# Shaping a Minibinder for SOSS Complex Subunit B Homolog

The target is SOSS complex subunit B homolog isoform X1 from Tarenaya hassleriana.

Target sequence: MEMRVSLMVRSICLIISISEMQVLLKDIVPAAQNNINTAFIILEKGKPSPGPNGKTCLVLAADQTAAVHTQLWGNECEAFEPGDIVRLTSGIFSYVRNHGLVLRAGKRGKMEKTGEFAMVFVETPNMSEIHWKLDPTNPKRYIQEMVASPYSQIFPPMR

Starting minibinder: MKSKEEVKKELKKLMKERRKIYRKAGDKEKKKLNDGLKDFFKIPNLEGAYEAMKRYLKKIKKQ

All structures and binding effects here are computed estimates, not measurements, and only experiments could confirm them.

## K to E at position 4, N to D at 34, P to K at 44, A to E at 49

Problem: Four replacements enter the starting design together: K to E at position 4 (helix 1), N to D at position 34 (helix 2), P to K at position 44 (a loop) and A to E at position 49 (helix 3). How does this mutant compare with the start?

Solution: It ranks worse, so the start remains the running best. Neither version docks in a way the model trusts, so there are no reliable contacts to explain the drop. Three of the four replacements make the binder more negative, but no single one can be blamed.

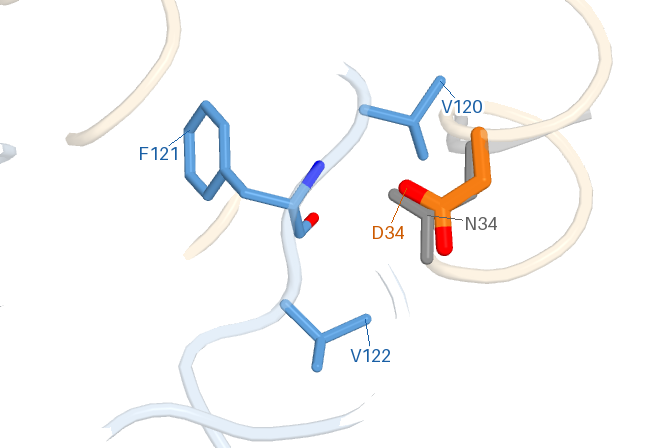
N to D at position 34, old side chain gray and new one orange, near target residues V120, F121 and V122 in blue. Here and below, any dashes link polar atoms that lie close in one sampled model; only those that persist from model to model count as bonds in the text.

## M to F at position 15, N to K at 34, K to R at 38, F to Q at 41

Problem: Starting again from the original, M becomes F at position 15 in helix 1, N becomes K at position 34 in helix 2, and two loop residues change, K to R at position 38 and F to Q at position 41. Is this mutant more likely to bind, or less?

Solution: Neither, by the model: predicted affinity is about level, and the start is kept. Docking is still unsettled before and after, so the contacts cannot say whether the replacements are neutral or cancel out.

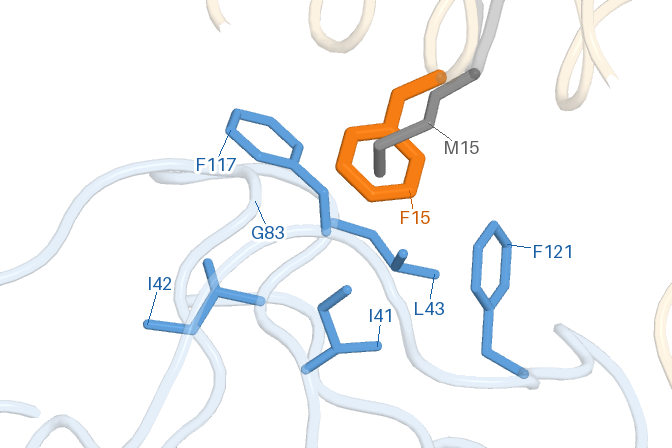
M to F at position 15, with target residues I41, I42, L43, G83, F117 and F121.

## R to K at position 18

Problem: R18 lies in helix 1 of the binder. What happens when K takes its place, one basic residue for another?

Solution: The score hardly moves, and the start stays in front. The positive charge is kept, which may be why so little changes, but without a trusted docking this is only a guess.

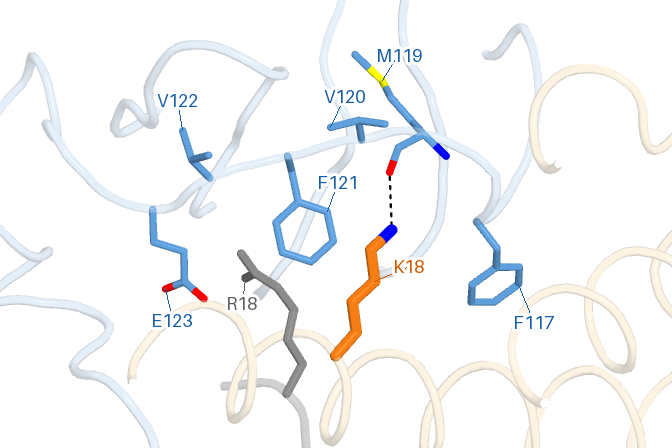
R to K at position 18, with target residues F117, M119, V120, F121, V122 and E123.

## L to I at position 37

Problem: L37 sits in the loop after helix 2. Does it matter if this greasy side chain becomes I, which has the same size but a different branching?

Solution: Not noticeably; the mutant ranks about equal and the start is carried on. The two side chains are nearly alike in character, and the model still finds no dependable docking for either.

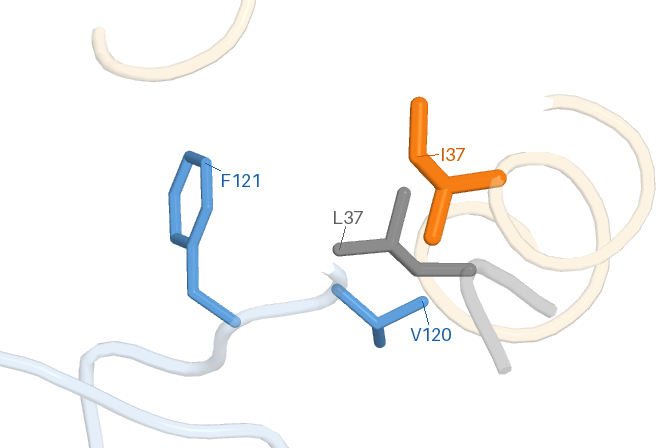
L to I at position 37, with target residues V120 and F121.

## M to L at position 15, N to D at 34, L to F at 37, F to Y at 41

Problem: Four replacements go into the start at once: M to L at position 15 in helix 1, N to D at position 34 in helix 2, and, in the loop that follows, L to F at position 37 and F to Y at position 41. Where does this mutant rank?

Solution: It is far superior by the score and becomes the running best. A trusted docking now appears. L15 rests on the target's L43, P82 and F121; F37 lies against V120 and F121; Y41 touches V120. D34 sits by V122 and hydrogen-bonds to the backbone of E123 and T124. Greasy and aromatic side chains plausibly suit this largely nonpolar patch, with D34 adding polar anchoring. The gain belongs to the set, since nothing here separates the four.

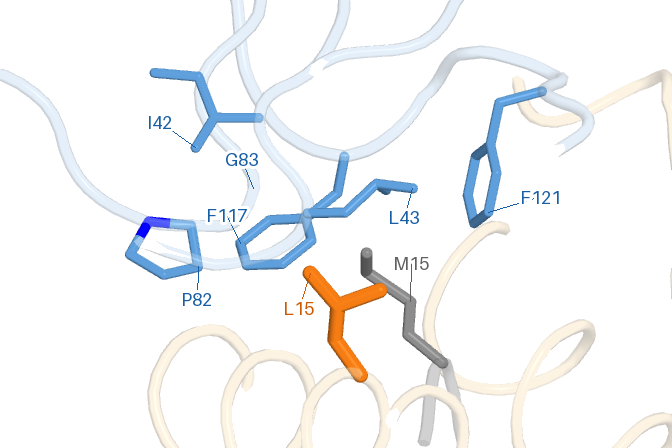
M to L at position 15, with target residues I42, L43, P82, G83, F117 and F121.

## Y to K at position 22

Problem: In the running best, Y22 is in helix 1. Can K do its job?

Solution: No, by the model: predicted affinity falls sharply, and the running best is unchanged. Y22 lies against the target's E123 and hydrogen-bonds to T124. K22 instead reaches F121 and its backbone, and the whole binder settles differently, with R18 giving up its salt bridge to E123. Losing the aromatic ring is a likely part of the cost, because a positive charge near E123 does not make up for it.

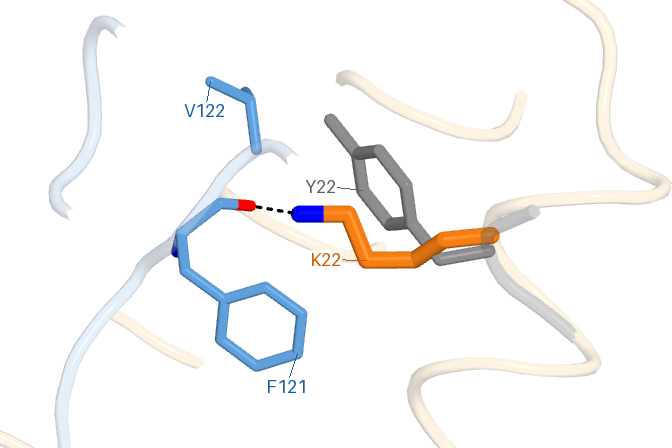
Y to K at position 22, with target residues F121 and V122.

## Y to F at position 22

Problem: At the same helix 1 position, what if the ring stays and only the hydroxyl goes, turning Y into F?

Solution: This mutant ranks better and becomes the running best. F22 keeps its place against the target's E123 but can no longer hydrogen-bond to T124. The binder's D34 now makes a hydrogen bond to T124, and K30 leans on that residue too. Perhaps the ring matters more than the hydroxyl here, with D34 covering the lost polar contact.

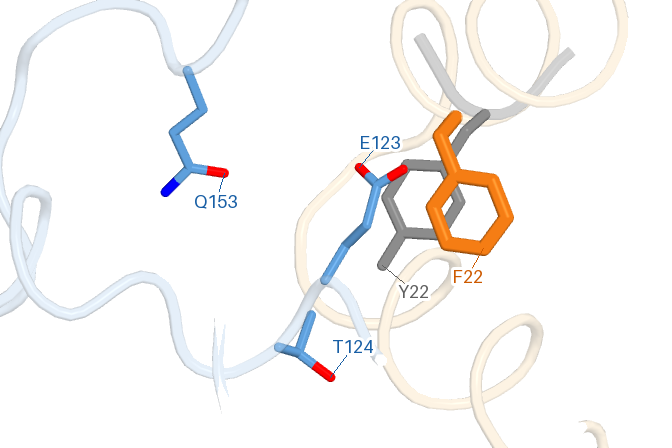
Y to F at position 22, with target residues E123, T124 and Q153.

## R to Q at position 23, D to N at 27, D to Q at 34, N to F at 45

Problem: The running best takes four replacements: R to Q at position 23 in helix 1, D to N at position 27 and D to Q at position 34 in helix 2, and N to F at position 45 in a loop. Does it tolerate them?

Solution: It does not; the mutant is much less likely to bind, by the model, and is set aside. R23 loses its salt bridge with the target's E44, and Q23 meets P157 instead. D34 loses its hydrogen bonds to E123 and T124, leaving Q34 against V120. Positions 27 and 45 have little or no target contact either way. Removing charge at 23 and 34 may hurt, but the four are not separated.

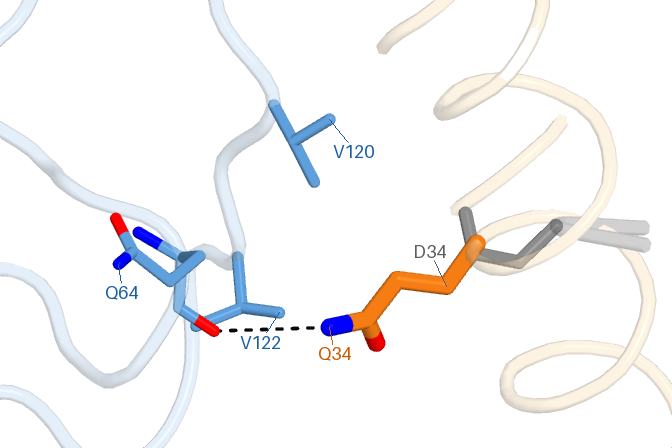
D to Q at position 34, with target residues Q64, V120 and V122.

## R to E at position 18, R to Y at 23, K to Y at 31, Y to F at 41

Problem: Now helix 1 changes from R to E at position 18 and R to Y at position 23, helix 2 from K to Y at position 31, and the loop from Y to F at position 41. Is the mutant superior or inferior to the running best?

Solution: Far inferior by the score, so the running best stands. E18 still touches the target's F121, as R18 did. Y23 swaps the salt bridge with E44 for contacts with Y151, P157 and M158. F41 has no hydroxyl, and the hydrogen bond from Y41 to the backbone of M119 is gone, along with most of its contact. Lost polar anchoring could explain the fall, though the share of each replacement is unknown.

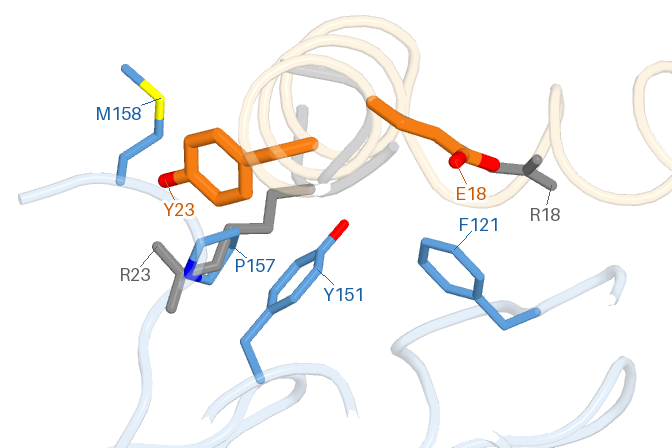
R to Y at position 23 and R to E at position 18, with target residues F121, Y151, P157 and M158.

## K to G at position 30, K to N at 31, N to S at 45, L to M at 46

Problem: K30 and K31 in helix 2 become G and N, N45 in the loop becomes S, and L46 in helix 3 becomes M. What does the model expect?

Solution: It expects a large reduction in affinity, and the running best is retained. K30 no longer reaches the target's T124, L46 no longer covers F117, and the binder moves enough for R23 to lose its salt bridge with E44. G tends to loosen helices, which may contribute, but the effects cannot be divided.

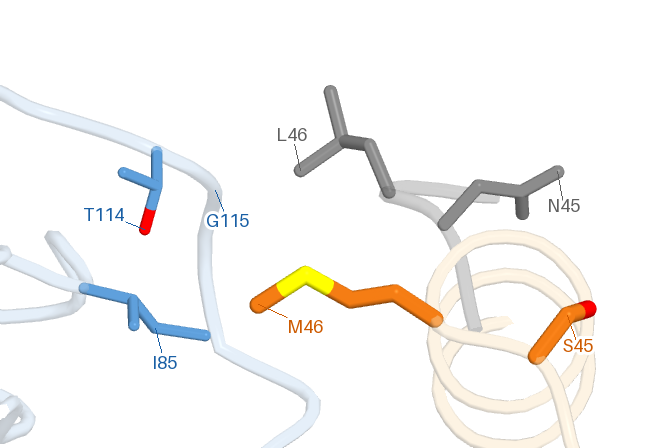
L to M at position 46 and N to S at position 45, with target residues I85, T114 and G115.

## K to S at position 62

Problem: K62 is near the end of helix 3. Does trading its charge for a small polar S change anything?

Solution: Predicted affinity is about the same, and the running best is kept. Neither side chain has a lasting contact with the target, which fits the flat result. The only shift is at R23, which moves from the target's I154 to M158.

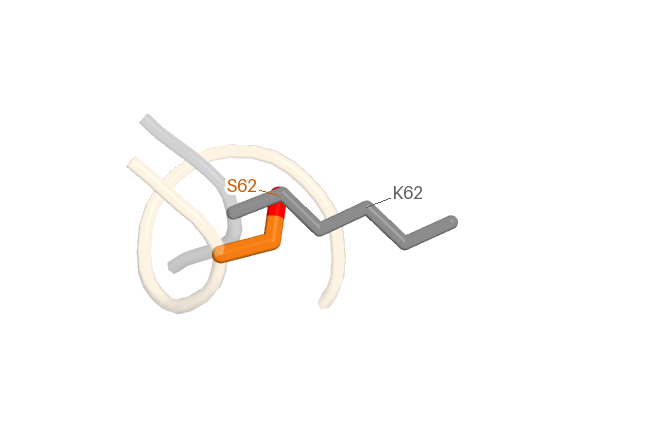
K to S at position 62, with no target residue close enough to be drawn.

## R to K at positions 18 and 19, L to Y at 46, M to F at 53

Problem: Both helix 1 arginines, R18 and R19, become K, while in helix 3 L46 becomes Y and M53 becomes F. How does this gentle-looking set rank?

Solution: Much worse, and the running best does not change. The model loses its trusted docking altogether, so the new contacts cannot be read. What is at stake is clear from the old ones: R19 forms salt bridges with the target's E44 and E123, R18 and M53 touch F121, and L46 covers F117. Keeping the charge at 18 and 19 does not rescue the mutant, but no one replacement can be singled out.

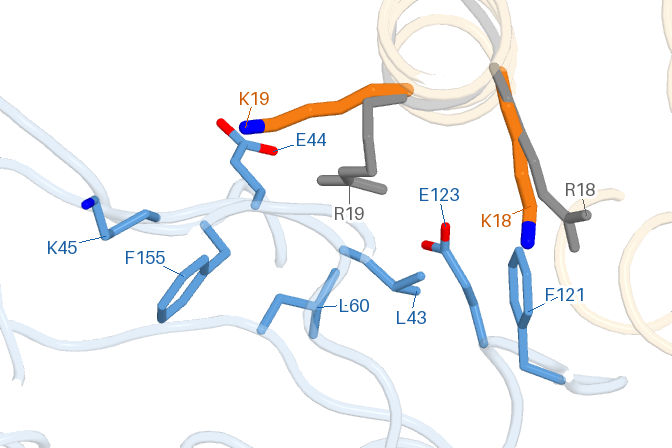
R to K at positions 19 and 18, with target residues L43, E44, K45, L60, F121, E123 and F155.

## A to R at position 49

Problem: A49 is a small residue in helix 3. Is there room for R?

Solution: Apparently not, as predicted affinity drops steeply and the running best holds. A49 sits snugly on the target's F117. R49 finds a hydrogen bond to the backbone of E116 and touches A118, yet the binder shifts, and F22 and R19 lose contacts. The bulk of R is the likely problem.

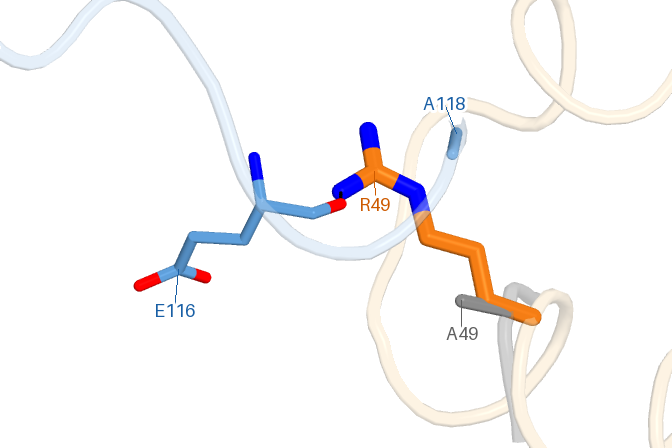
A to R at position 49, with target residues E116 and A118.

## K to I at position 8

Problem: K8 is in the first half of helix 1. What does a greasy I do in its place?

Solution: It is expected to reduce affinity, so the running best remains. K8 forms a salt bridge with the target's E116; I8 only grazes E116 and F117. An uncharged side chain cannot pair with that acid, which plausibly accounts for the loss.

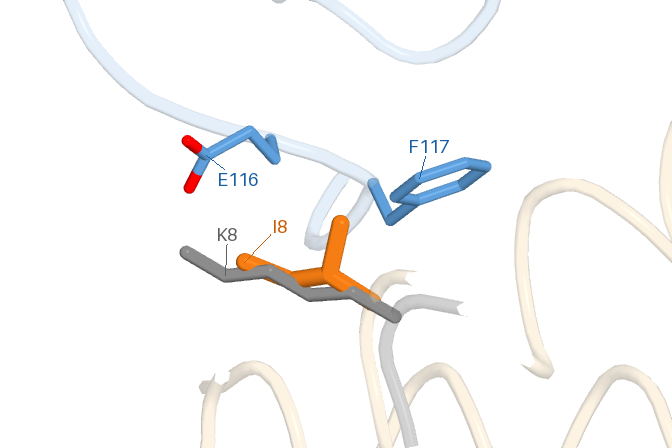
K to I at position 8, with target residues E116 and F117.

## D to P at position 27

Problem: D27 belongs to helix 2. Since P often disrupts helices, does it do harm here?

Solution: No clear harm is predicted; the mutant ranks about level, and the running best is kept. D27 has no lasting target contact, and P27 only brushes T124. Y41 loses its hydrogen bond to the backbone of M119 in this model, and the contacts do not explain why the score holds.

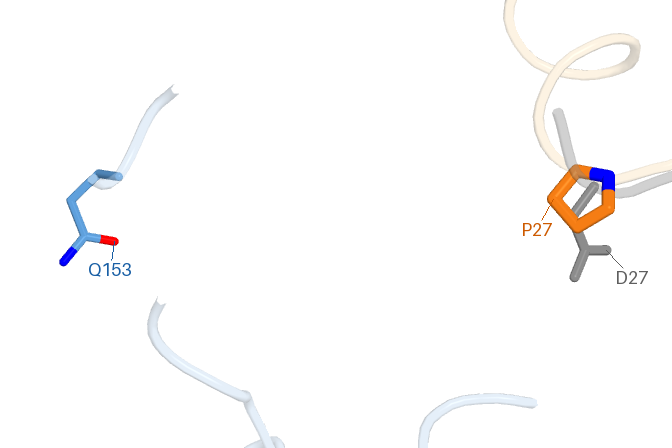
D to P at position 27, with target residue Q153.

## F to L at position 22, D to M at 34, K to M at 38, A to M at 49

Problem: Four positions turn greasy or stay so: F to L at position 22, D to M at position 34, K to M at position 38 and A to M at position 49. Does a more nonpolar binder rank better?

Solution: This one ranks far worse, and the running best is untouched. L22 leaves the target's E123 for F121. M34 still touches V122 but has lost every hydrogen bond D34 made. M49 keeps to F117 and adds A118. Nonpolar contact evidently does not replace the polar anchoring, although the set hides which change costs most.

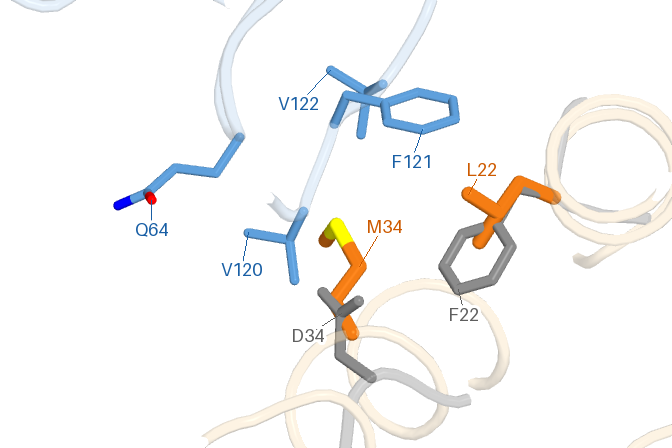
D to M at position 34 and F to L at position 22, with target residues Q64, V120, F121 and V122.

## L to Q at position 33

Problem: L33, in helix 2, has no lasting contact with the target. Is it therefore free to become Q?

Solution: The model says no: the mutant is much less likely to bind, and the running best stays. Q33 even gains contact with the target's V120 and a hydrogen bond to the backbone of F121, while the binder shifts and F22 leaves E123. L33 may help hold the binder's own helices together, a role a polar side chain would fill poorly.

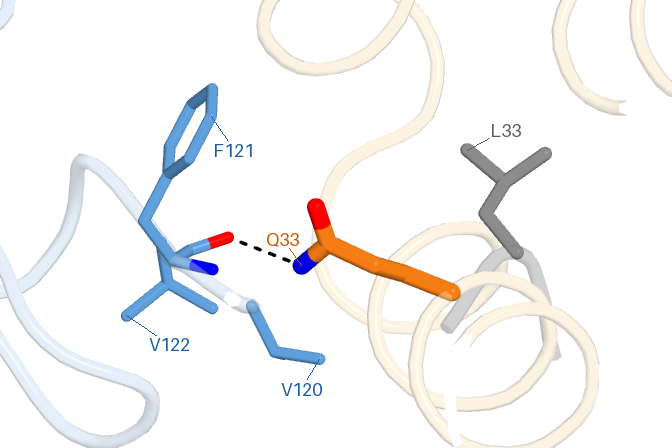
L to Q at position 33, with target residues V120, F121 and V122.

## D to R at position 34

Problem: What if D34 alone has its charge reversed, becoming R?

Solution: Predicted affinity falls heavily, and the running best is kept. R34 still lies against the target's V122, but the hydrogen bonds to E123 and T124 vanish and the binder moves. With only this position altered, the loss can be traced to it: the larger, positive side chain does not do the work of D.

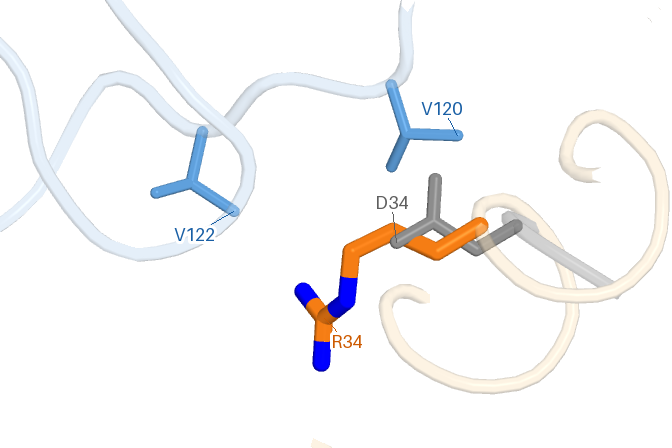
D to R at position 34, with target residues V120 and V122.

## L to V at position 46

Problem: L46 opens helix 3. Does trimming it to V alter the ranking?

Solution: Hardly; the mutant scores about the same, and the running best is not replaced. L46 covers the target's F117, whereas V46 only skims E116 and A118. Both are greasy, and I43 gains contact with V120, which may compensate.

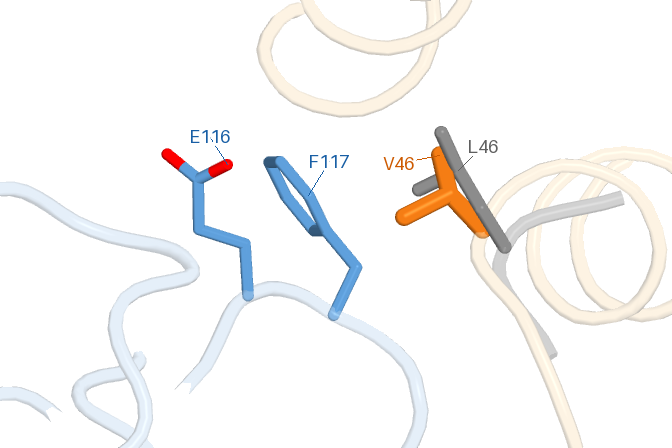
L to V at position 46, with target residues E116 and F117.

## The overall best design

The best design carries M to L at position 15, N to D at 34, L to F at 37, F to Y at 41 and Y to F at 22.

Final sequence: MKSKEEVKKELKKLLKERRKIFRKAGDKEKKKLDDGFKDFYKIPNLEGAYEAMKRYLKKIKKQ

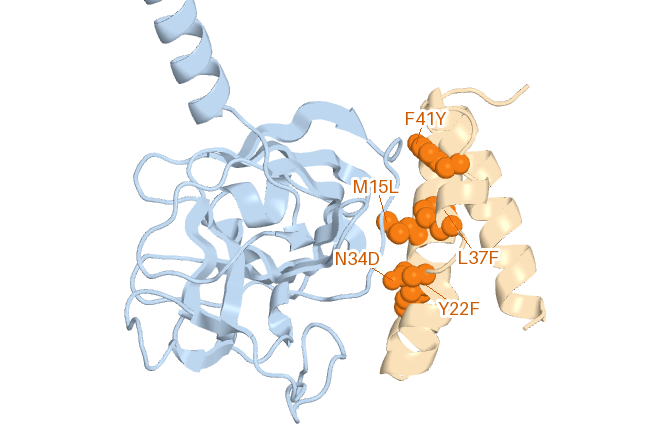
The whole final complex, target pale blue and binder pale orange, with the side chains that differ from the start as orange spheres.

## What this target wants from a binder

The predictions favor a binder that joins greasy contact with well-placed charge. The target offers a nonpolar surface around L43, F117, V120, F121 and V122, edged by the acids E44, E116 and E123.

Basic side chains suit those acids. K8 pairs with E116, and losing its charge is costly on its own. R19 pairs with E44 and E123, and R23 with E44; replacing either ranks far worse, but only in sets, so their individual weight is unproven.

Position 34 wants D in the docked design. R fails there alone, and Q and M fail in company. Position 22 wants an aromatic ring: F ranks above Y, and K far below. L in its place fails only as part of a set.

L15, F37 and Y41 supply greasy and aromatic contact, and arrive with D34 in the set that first gives a trusted docking; their separate shares remain open. Position 49 should stay small, since R is heavily penalized. Position 46 accepts L or V.

Avoid judging a residue by target contact alone. L33 touches nothing on the target, yet Q there is predicted to be very damaging, while K62 and D27 can change with little expected effect.